Designing a nanobody against a bacterial ester cyclase

The nanobody covers a mostly helical surface of a bacterial ester cyclase: the amino terminus, a first helix rich in alanine and other nonpolar residues, part of a neighboring helix, and a polar loop and strand alongside.

Target sequence: MEPTEANKLVVQAYVKAFNQGDMQALRTIFAPDALVYGVLGWGSMEQVIPVWQELHNAFNIQLEVESIIAEGDEVAVRYTERGQSIGSFRGSAITDKTYEIVAMEHFVVRDGQVQRRWGARDSAAQFRQMGLSLG

Starting nanobody: EVQLVESGGGLVQAGGSLRLSCAASGSVTNILFVGWYRQAPGKQRVVVASIFPPGITLYSNSVKGRFTISRDNAKNTVYLQMNSLKPEDTAVYYCWLLTRRRKSYWGQGTQVTVSS

Backbone model:
Amino acid sequence: MEPTEANKLVVQAYVKAFNQGDMQALRTIFAPDALVYGVLGWGSMEQVIPVWQELHNAFNIQLEVESIIAEGDEVAVRYTERGQSIGSFRGSAITDKTYEIVAMEHFVVRDGQVQRRWGARDSAAQFRQMGLSLG
Amino acid sequence: EVQLVESGGGLVQAGGSLRLSCAASGSVTNILFVGWYRQAPGKQRVVVASIFPPGITLYSNSVKGRFTISRDNAKNTVYLQMNSLKPEDTAVYYCWLLTRRRKSYWGQGTQVTVSS
């Protein structure tokens, strides 16, 4: 099996675990010392897991892979991301409105685990579609 | 060293079912994925289904909803239940196992032929 194919499989396991809101599975997918860039900046897995749990509780975020490419240890993914305002995130209102945006993630995969991950999304579009203020 | 032995292939009519088995012998630590590839005549070997321990399953879009991968850890055996088989599913099916150090182990392959 080509190394890039194996790395894509790791990232696909991440996507499934993320969509399921399975924080235990996410911990096994990421290296213990992984660094993750997300909505609150850089964090360790210990710092990021609670944030991912809060995001999932608030929006039930679902990622649909549109394109996945890999070279060396790196994997890049473009998604359609969907969710709904069904809970509060950092004090946000709850509107029941849905959103659909483009999201992108970039991964470094080493020894079969995610070592670094960057996530980017248009939070302005996300919140606007859900009728939320950016605060 | 790990050896993987497939069984359960054969000839089946469209709409039928088959269950493939893959028995692993030997000892492998640090398993990352275990699953099934297939290679149709004149085509590349492609992933069909896989398990990421502790139990995340992945399926190709062409088989999702029709095939089910499962694992019996006590028997070191992985199964592929194939339902609603189509002529397009005709291929040699390979069991495979990948370690975290990216060492791959492959079975010899088992032929599945789906007649129309």

All structures and outcomes here are computed predictions, untested by experiment. Numbering runs sequentially along each chain and follows no antibody scheme.

Initially, the binder's CDR1 loop lies over target Leu9, Val10 and Ala13, CDR2 sits around target Ala13, Lys16 and Ile29, and CDR3 reaches from target Met1 to Gln113. Each variant is made from, and compared with, the best design so far, and its edits are carried forward only if it improves on that design.

1. What does V34I+F52H+R102L do? Binder Val34 has no steady contact, and Phe52 rests on target Ala13 and Ile29. Binder Arg102 touches target Pro3, forms a salt bridge with Asp73, and hydrogen-bonds to Asn7 and the Val109 backbone. Prediction: The variant is a poorer predicted binder. It has no reliable placement on the target, so contacts cannot show which edit, or combination, is responsible.

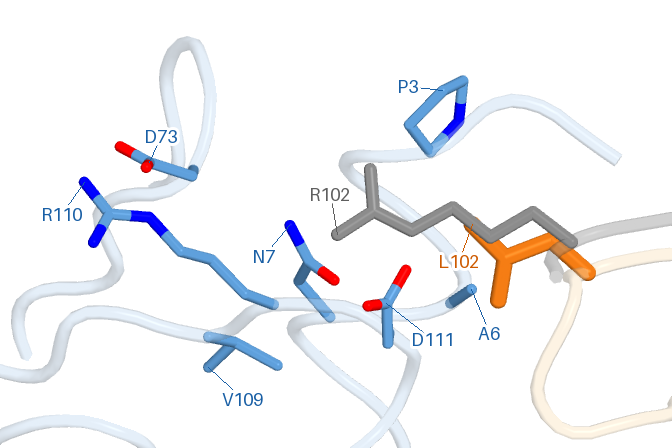
R102L near target Pro3, Asn7 and Asp73, with the old side chain gray, the new one orange and target residues blue. The close-ups each come from a single predicted structure, whose polar contacts are dashed; the text goes by what most predictions agree on, which may be fewer bonds.

2. How does L32N+T57V+R100K fare? Binder Leu32 lies against target Val10 and Gly112, Thr57 hydrogen-bonds through its backbone to target Lys16, and Arg100 touches target Gln113. Prediction: This is a far poorer predicted binder, with an uncertain pose. Polar asparagine may be ill suited to the nonpolar spot that leucine covers.

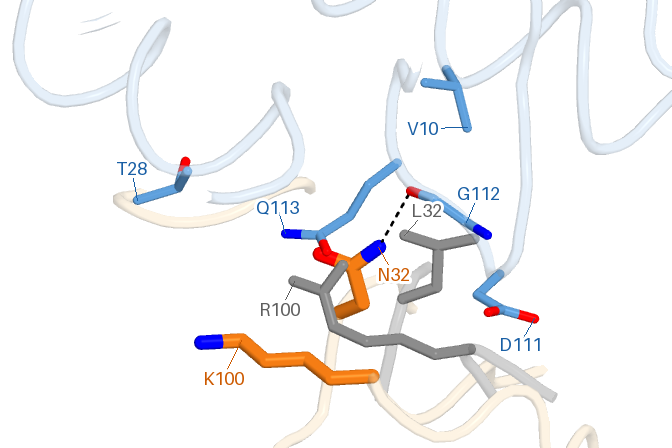
L32N and R100K beside target Val10, Gly112 and Gln113.

3. What follows from F33D+F52W+R102L? Binder Phe33 covers target Leu9, Val10 and Ala13, Phe52 meets target Ala13 and Ile29, and Arg102 pairs with target Asp73. Prediction: The result is a much poorer predicted binder that cannot be placed confidently. Burying aspartate's charge against a hydrophobic helix face is one likely cost.

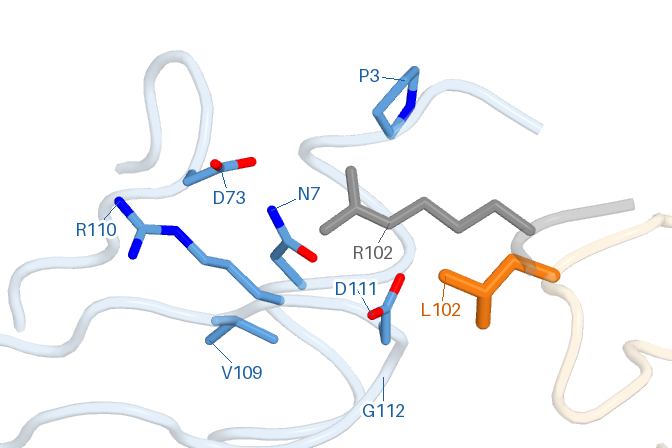
R102L overlaid on the earlier pose, near target Pro3, Asn7 and Asp73.

4. What about L32W+F52T+R102K? Binder Leu32 touches target Val10 and Gly112, Phe52 touches target Ala13 and Ile29, and Arg102 bonds to target Asn7, Asp73 and Val109. Prediction: It is a far poorer predicted binder. No dependable pose emerges, perhaps because tryptophan crowds one site while threonine underfills another.

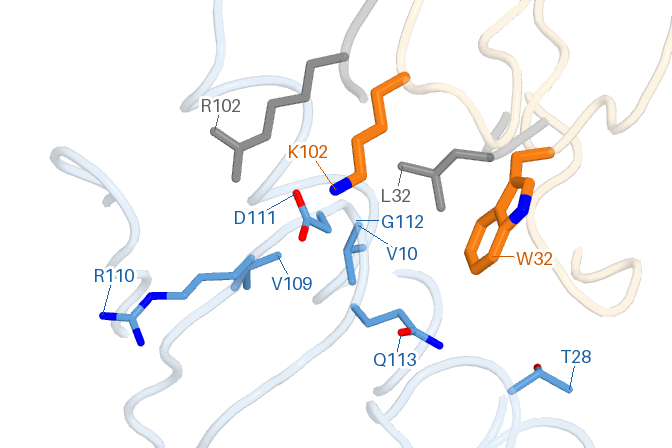
R102K and L32W overlaid on the earlier pose, near target Val10, Val109 and Gly112.

5. What happens with P53D+I56P+S104D? Binder Pro53 grazes target Thr28, Ile56 sits among target Ala13, Lys16, Ala17 and Ala25, and Ser104 brushes target Met1. Prediction: These edits give a far poorer predicted binder with no settled position. Proline may distort CDR2 beside its backbone hydrogen bond to the target.

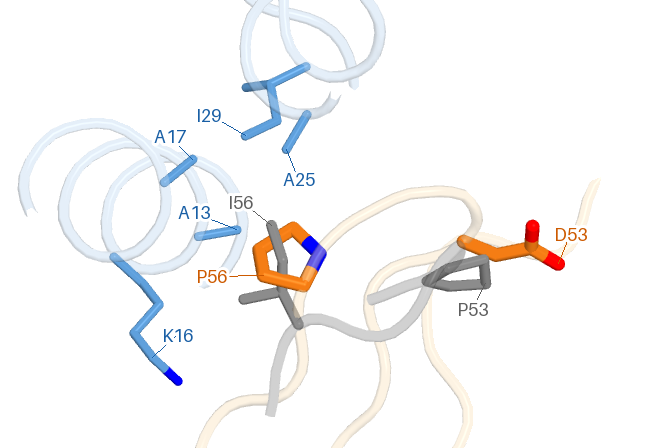
I56P and P53D beside target Ala13, Lys16, Ala17 and Ala25.

6. How does I56Y+T57E+L98G compare? Binder Ile56 nestles among target Ala13, Lys16, Ala17 and Ala25, the Thr57 backbone bonds to target Lys16, and Leu98 touches target Ala6. Prediction: The variant is a much poorer predicted binder, and its contacts are uncertain. Tyrosine may be too bulky between the helices, while glycine removes a nonpolar side chain.

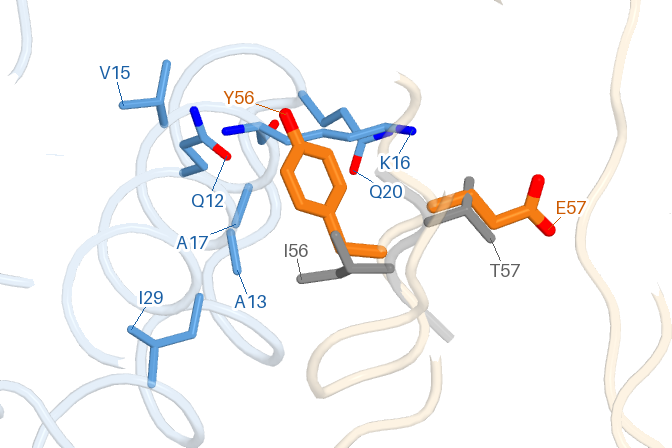
I56Y and T57E overlaid on the earlier pose, near target Ala13, Lys16 and Ala17.

7. What comes of P53A+L58D+L98F? Binder Pro53 skims target Thr28, Leu58 lies along target Gln12, Ala13 and Lys16, and Leu98 meets target Ala6. Prediction: A far poorer predicted binder results, without a reliable pose. Despite the nearby lysine, aspartate probably cannot replace leucine's nonpolar cover of the helix.

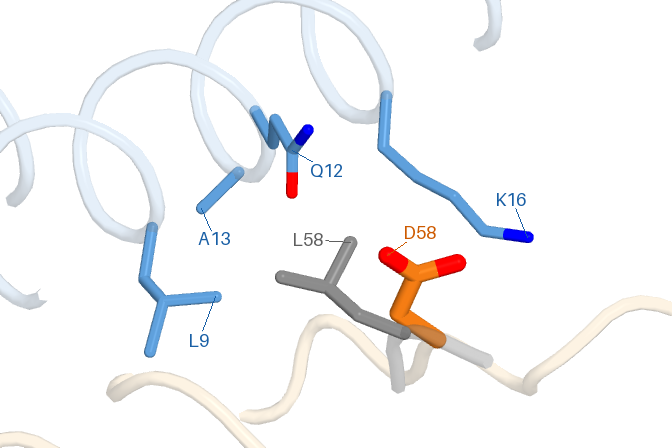
L58D beside target Leu9, Gln12, Ala13 and Lys16.

8. What does W96M+L98W+R102H do? Binder Trp96 covers target Met1 and Leu9, Leu98 touches target Ala6, and Arg102 engages target Pro3, Asn7, Asp73 and Val109. Prediction: It is about as good a predicted binder, and the starting design stays. Binder Met96 only grazes target Met1, Trp98 covers target Met1 and Ala6, and His102 keeps just target Pro3. Binder Phe33 and Phe52 also shift their contacts. New packing may offset the losses, and the arginine's polar bonds appear dispensable.

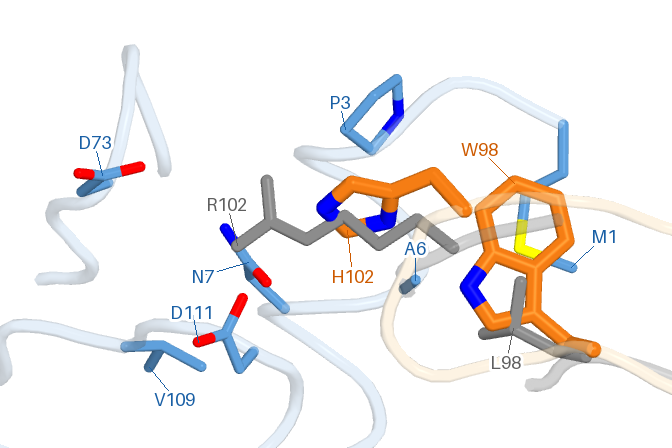
R102H and L98W near target Met1, Pro3, Ala6 and Asp73.

9. What about I56V+R102L+S104E? Binder Ile56 contacts target Ala13, Lys16, Ala17 and Ala25, Arg102 makes its polar bonds beside target Pro3, and Ser104 brushes target Met1. Prediction: This is a better predicted binder and becomes the best design so far. Binder Val56 keeps target Ala13 and Lys16, while Leu102 covers target Pro3 and takes over target Ala6 from binder Leu98. Binder Glu104 lies against target Met1 and hydrogen-bonds to its backbone. A closer fit around the amino terminus may explain the gain, though no edit is isolated.

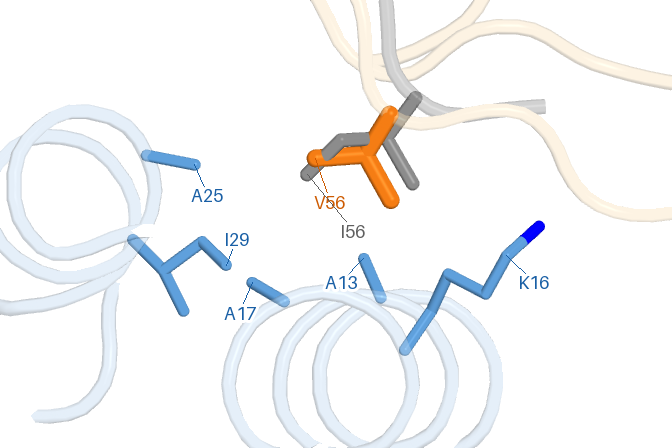
I56V beside target Ala13, Lys16, Ala17 and Ala25.

10. How does L32F+R100I+E104I fare? Binder Leu32 touches target Val10 and Gly112, Arg100 meets target Gln113 and bonds to the Asp111 backbone, and Glu104 bonds to target Met1. Prediction: The variant is a far poorer predicted binder, with no trustworthy placement. Isoleucine side chains cannot make either hydrogen bond, which probably contributes.

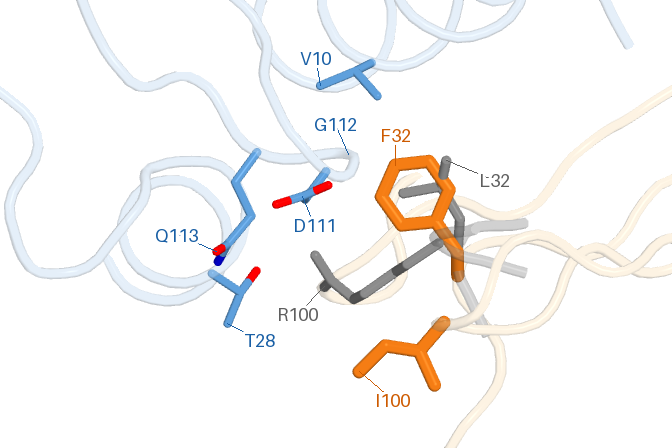
L32F and R100I overlaid on the earlier pose, near target Val10, Asp111 and Gln113.

11. What follows from F33G+P53A+L102F? Binder Phe33 rests on target Leu9 and Val10, Pro53 grazes target Thr28, and Leu102 covers target Pro3 and Ala6. Prediction: The edits make a much poorer predicted binder whose pose is unresolved. Glycine likely leaves a gap where the aromatic ring meets the helix.

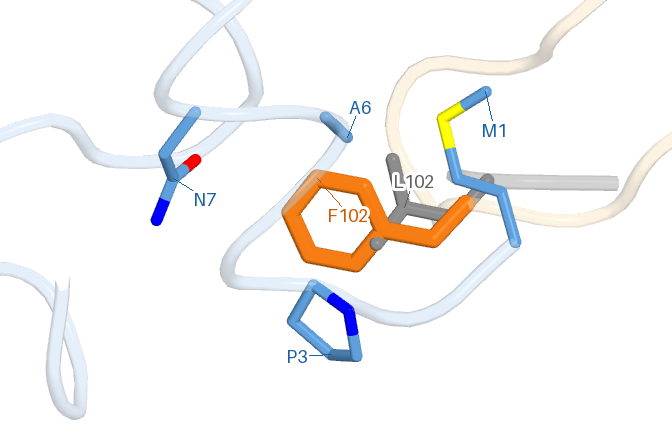
L102F beside target Met1, Pro3, Ala6 and Asn7.

12. What happens with F52H+P54G+K103R? Binder Phe52 touches target Ala13 and Ile29, Pro54 rests on target Thr28, and Lys103 has no steady partner. Prediction: A far better predicted binder results, and it becomes the best design so far. Binder His52 lies against target Thr28 and Ile29, Gly54 skims target Ala25 and Thr28, and Arg103 has no steady contact either. Binder Val56 gains packing against target Ala17, and Arg100 against target Asp111. Glycine may let CDR2 settle more comfortably, but these modest shifts do not fully explain so large a gain.

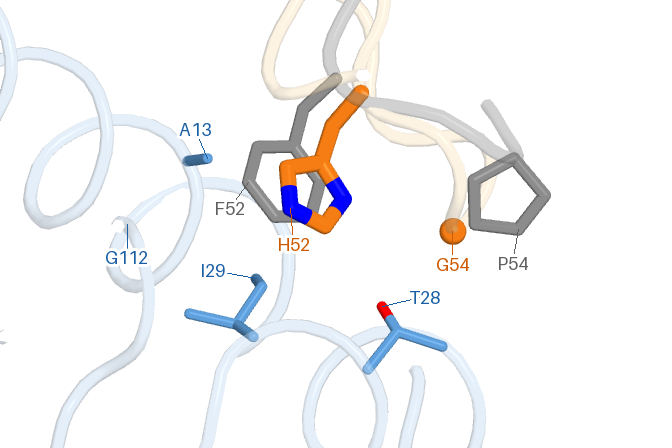
F52H and P54G beside target Ala13, Thr28 and Ile29.

13. How does G54Y+V56L+L102N compare? Binder Gly54 skims target Ala25 and Thr28, Val56 fits against target Ala13, Lys16 and Ala17, and Leu102 covers target Pro3 and Ala6. Prediction: It is a far poorer predicted binder and lacks a dependable pose. Two larger side chains may crowd CDR2, while asparagine offers CDR3 less nonpolar surface.

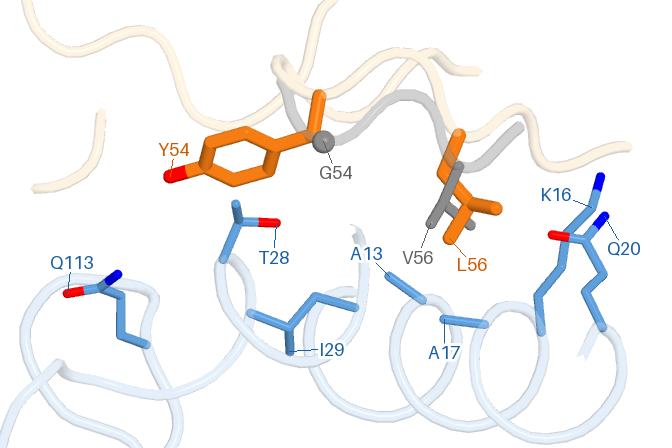
V56L and G54Y near target Ala13, Lys16, Ala17 and Thr28.

14. What comes of L58E+W96F+L102A? Binder Leu58 touches target Gln12 and Ala13, Trp96 meets target Met1, and Leu102 touches target Pro3 and Ala6. Prediction: This variant is a much poorer predicted binder, with uncertain contacts. Adding charge against the helix while shrinking two hydrophobic side chains probably erodes the packing.

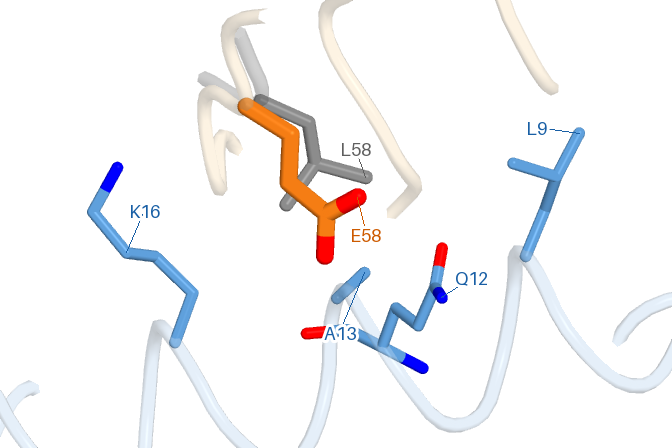
L58E overlaid on the earlier pose, near target Gln12, Ala13 and Lys16.

15. What does G54T+R100N+L102V do? Binder Gly54 grazes target Ala25 and Thr28, Arg100 hydrogen-bonds to target Gln113 and the Asp111 backbone, and Leu102 covers target Pro3 and Ala6. Prediction: The result is a far poorer predicted binder. Binder Thr54 now rests on target Ala25 and Thr28, Val102 adds target Met1, and Arg101 forms a salt bridge with target Asp111. However, binder Asn100 only brushes target Asp111 and Gly112, and His52 loses target Thr28 and Ile29. Those losses seem to outweigh the new contacts.

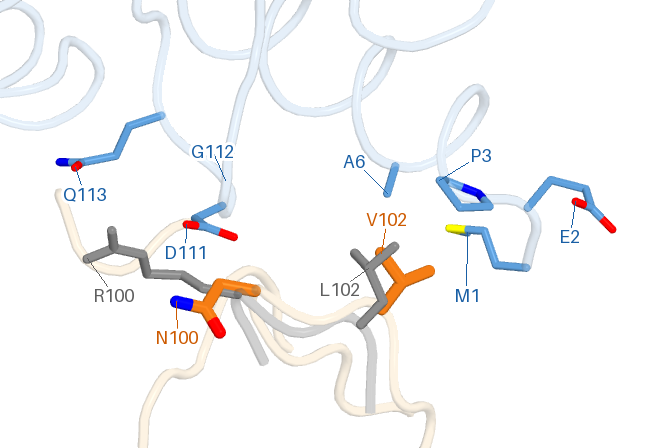
L102V and R100N near target Met1, Pro3, Ala6 and Asp111.

16. What about F33M+G54N+V56A? Binder Phe33 covers target Leu9, Val10 and Ala13, Gly54 skims target Ala25 and Thr28, and Val56 meets target Ala13, Lys16 and Ala17. Prediction: It is a much poorer predicted binder that cannot be placed reliably. Flexible methionine and small alanine may cover the helix less completely.

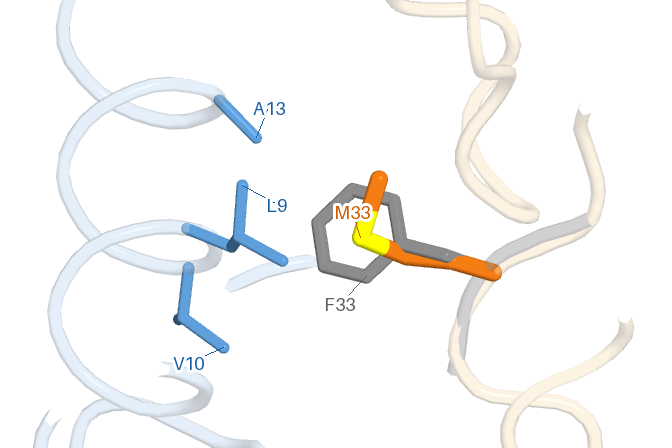
F33M overlaid on the earlier pose, near target Leu9, Val10 and Ala13.

17. How does L32F+L98P+R100I fare? Binder Leu32 touches target Val10 and Gly112, Leu98 rests on target Met1, and Arg100 bonds to target Asp111 and Gln113. Prediction: These edits yield a far poorer predicted binder with no clear pose. Losing arginine's hydrogen bonds is a plausible cause, as is proline distorting CDR3.

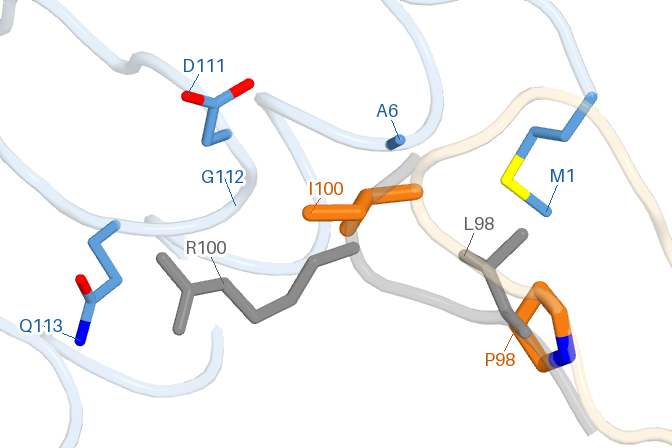
R100I and L98P overlaid on the earlier pose, near target Met1, Asp111 and Gln113.

The best design overall is variant 12, a far better predicted binder than the start, with a confidently modelled interface. It carries I56V+R102L+S104E and F52H+P54G+K103R.

Final nanobody: EVQLVESGGGLVQAGGSLRLSCAASGSVTNILFVGWYRQAPGKQRVVVASIHPGGVTLYSNSVKGRFTISRDNAKNTVYLQMNSLKPEDTAVYYCWLLTRRLREYWGQGTQVTVSS

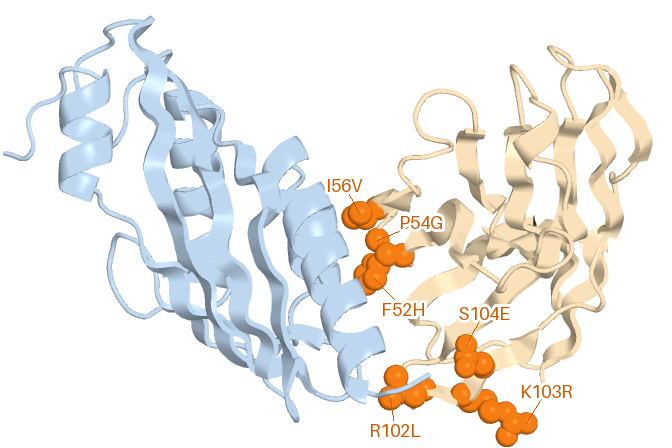
The final complex, with the target pale blue, the binder pale orange and side chains that differ from the start as orange spheres.

Because edits come in groups, preferences at single positions are inferences. F52H and R102L, for example, appear both in the poorer variant 1 and in the final design, suggesting that their companions matter.

Along the target's first helix, the predictions favor well-fitted nonpolar side chains: binder Leu32 and Phe33 around target Val10, Val56 and Leu58 around target Ala13, and Leu102 over target Pro3 and Ala6. Binder Trp96 and Leu98 cover target Met1, and His52 with Gly54 suits the neighboring helix. At the edges, the predictions favor hydrogen bonds from binder Arg100 to target Asp111 and Gln113, from binder Glu104 to the target Met1 backbone, and from the binder Thr57 backbone to target Lys16. They disfavor variants that put acids at binder positions 33 or 58, replace Leu32, Phe33 or Arg100, swap Gly54 for a larger polar residue, or depart from valine or isoleucine at position 56.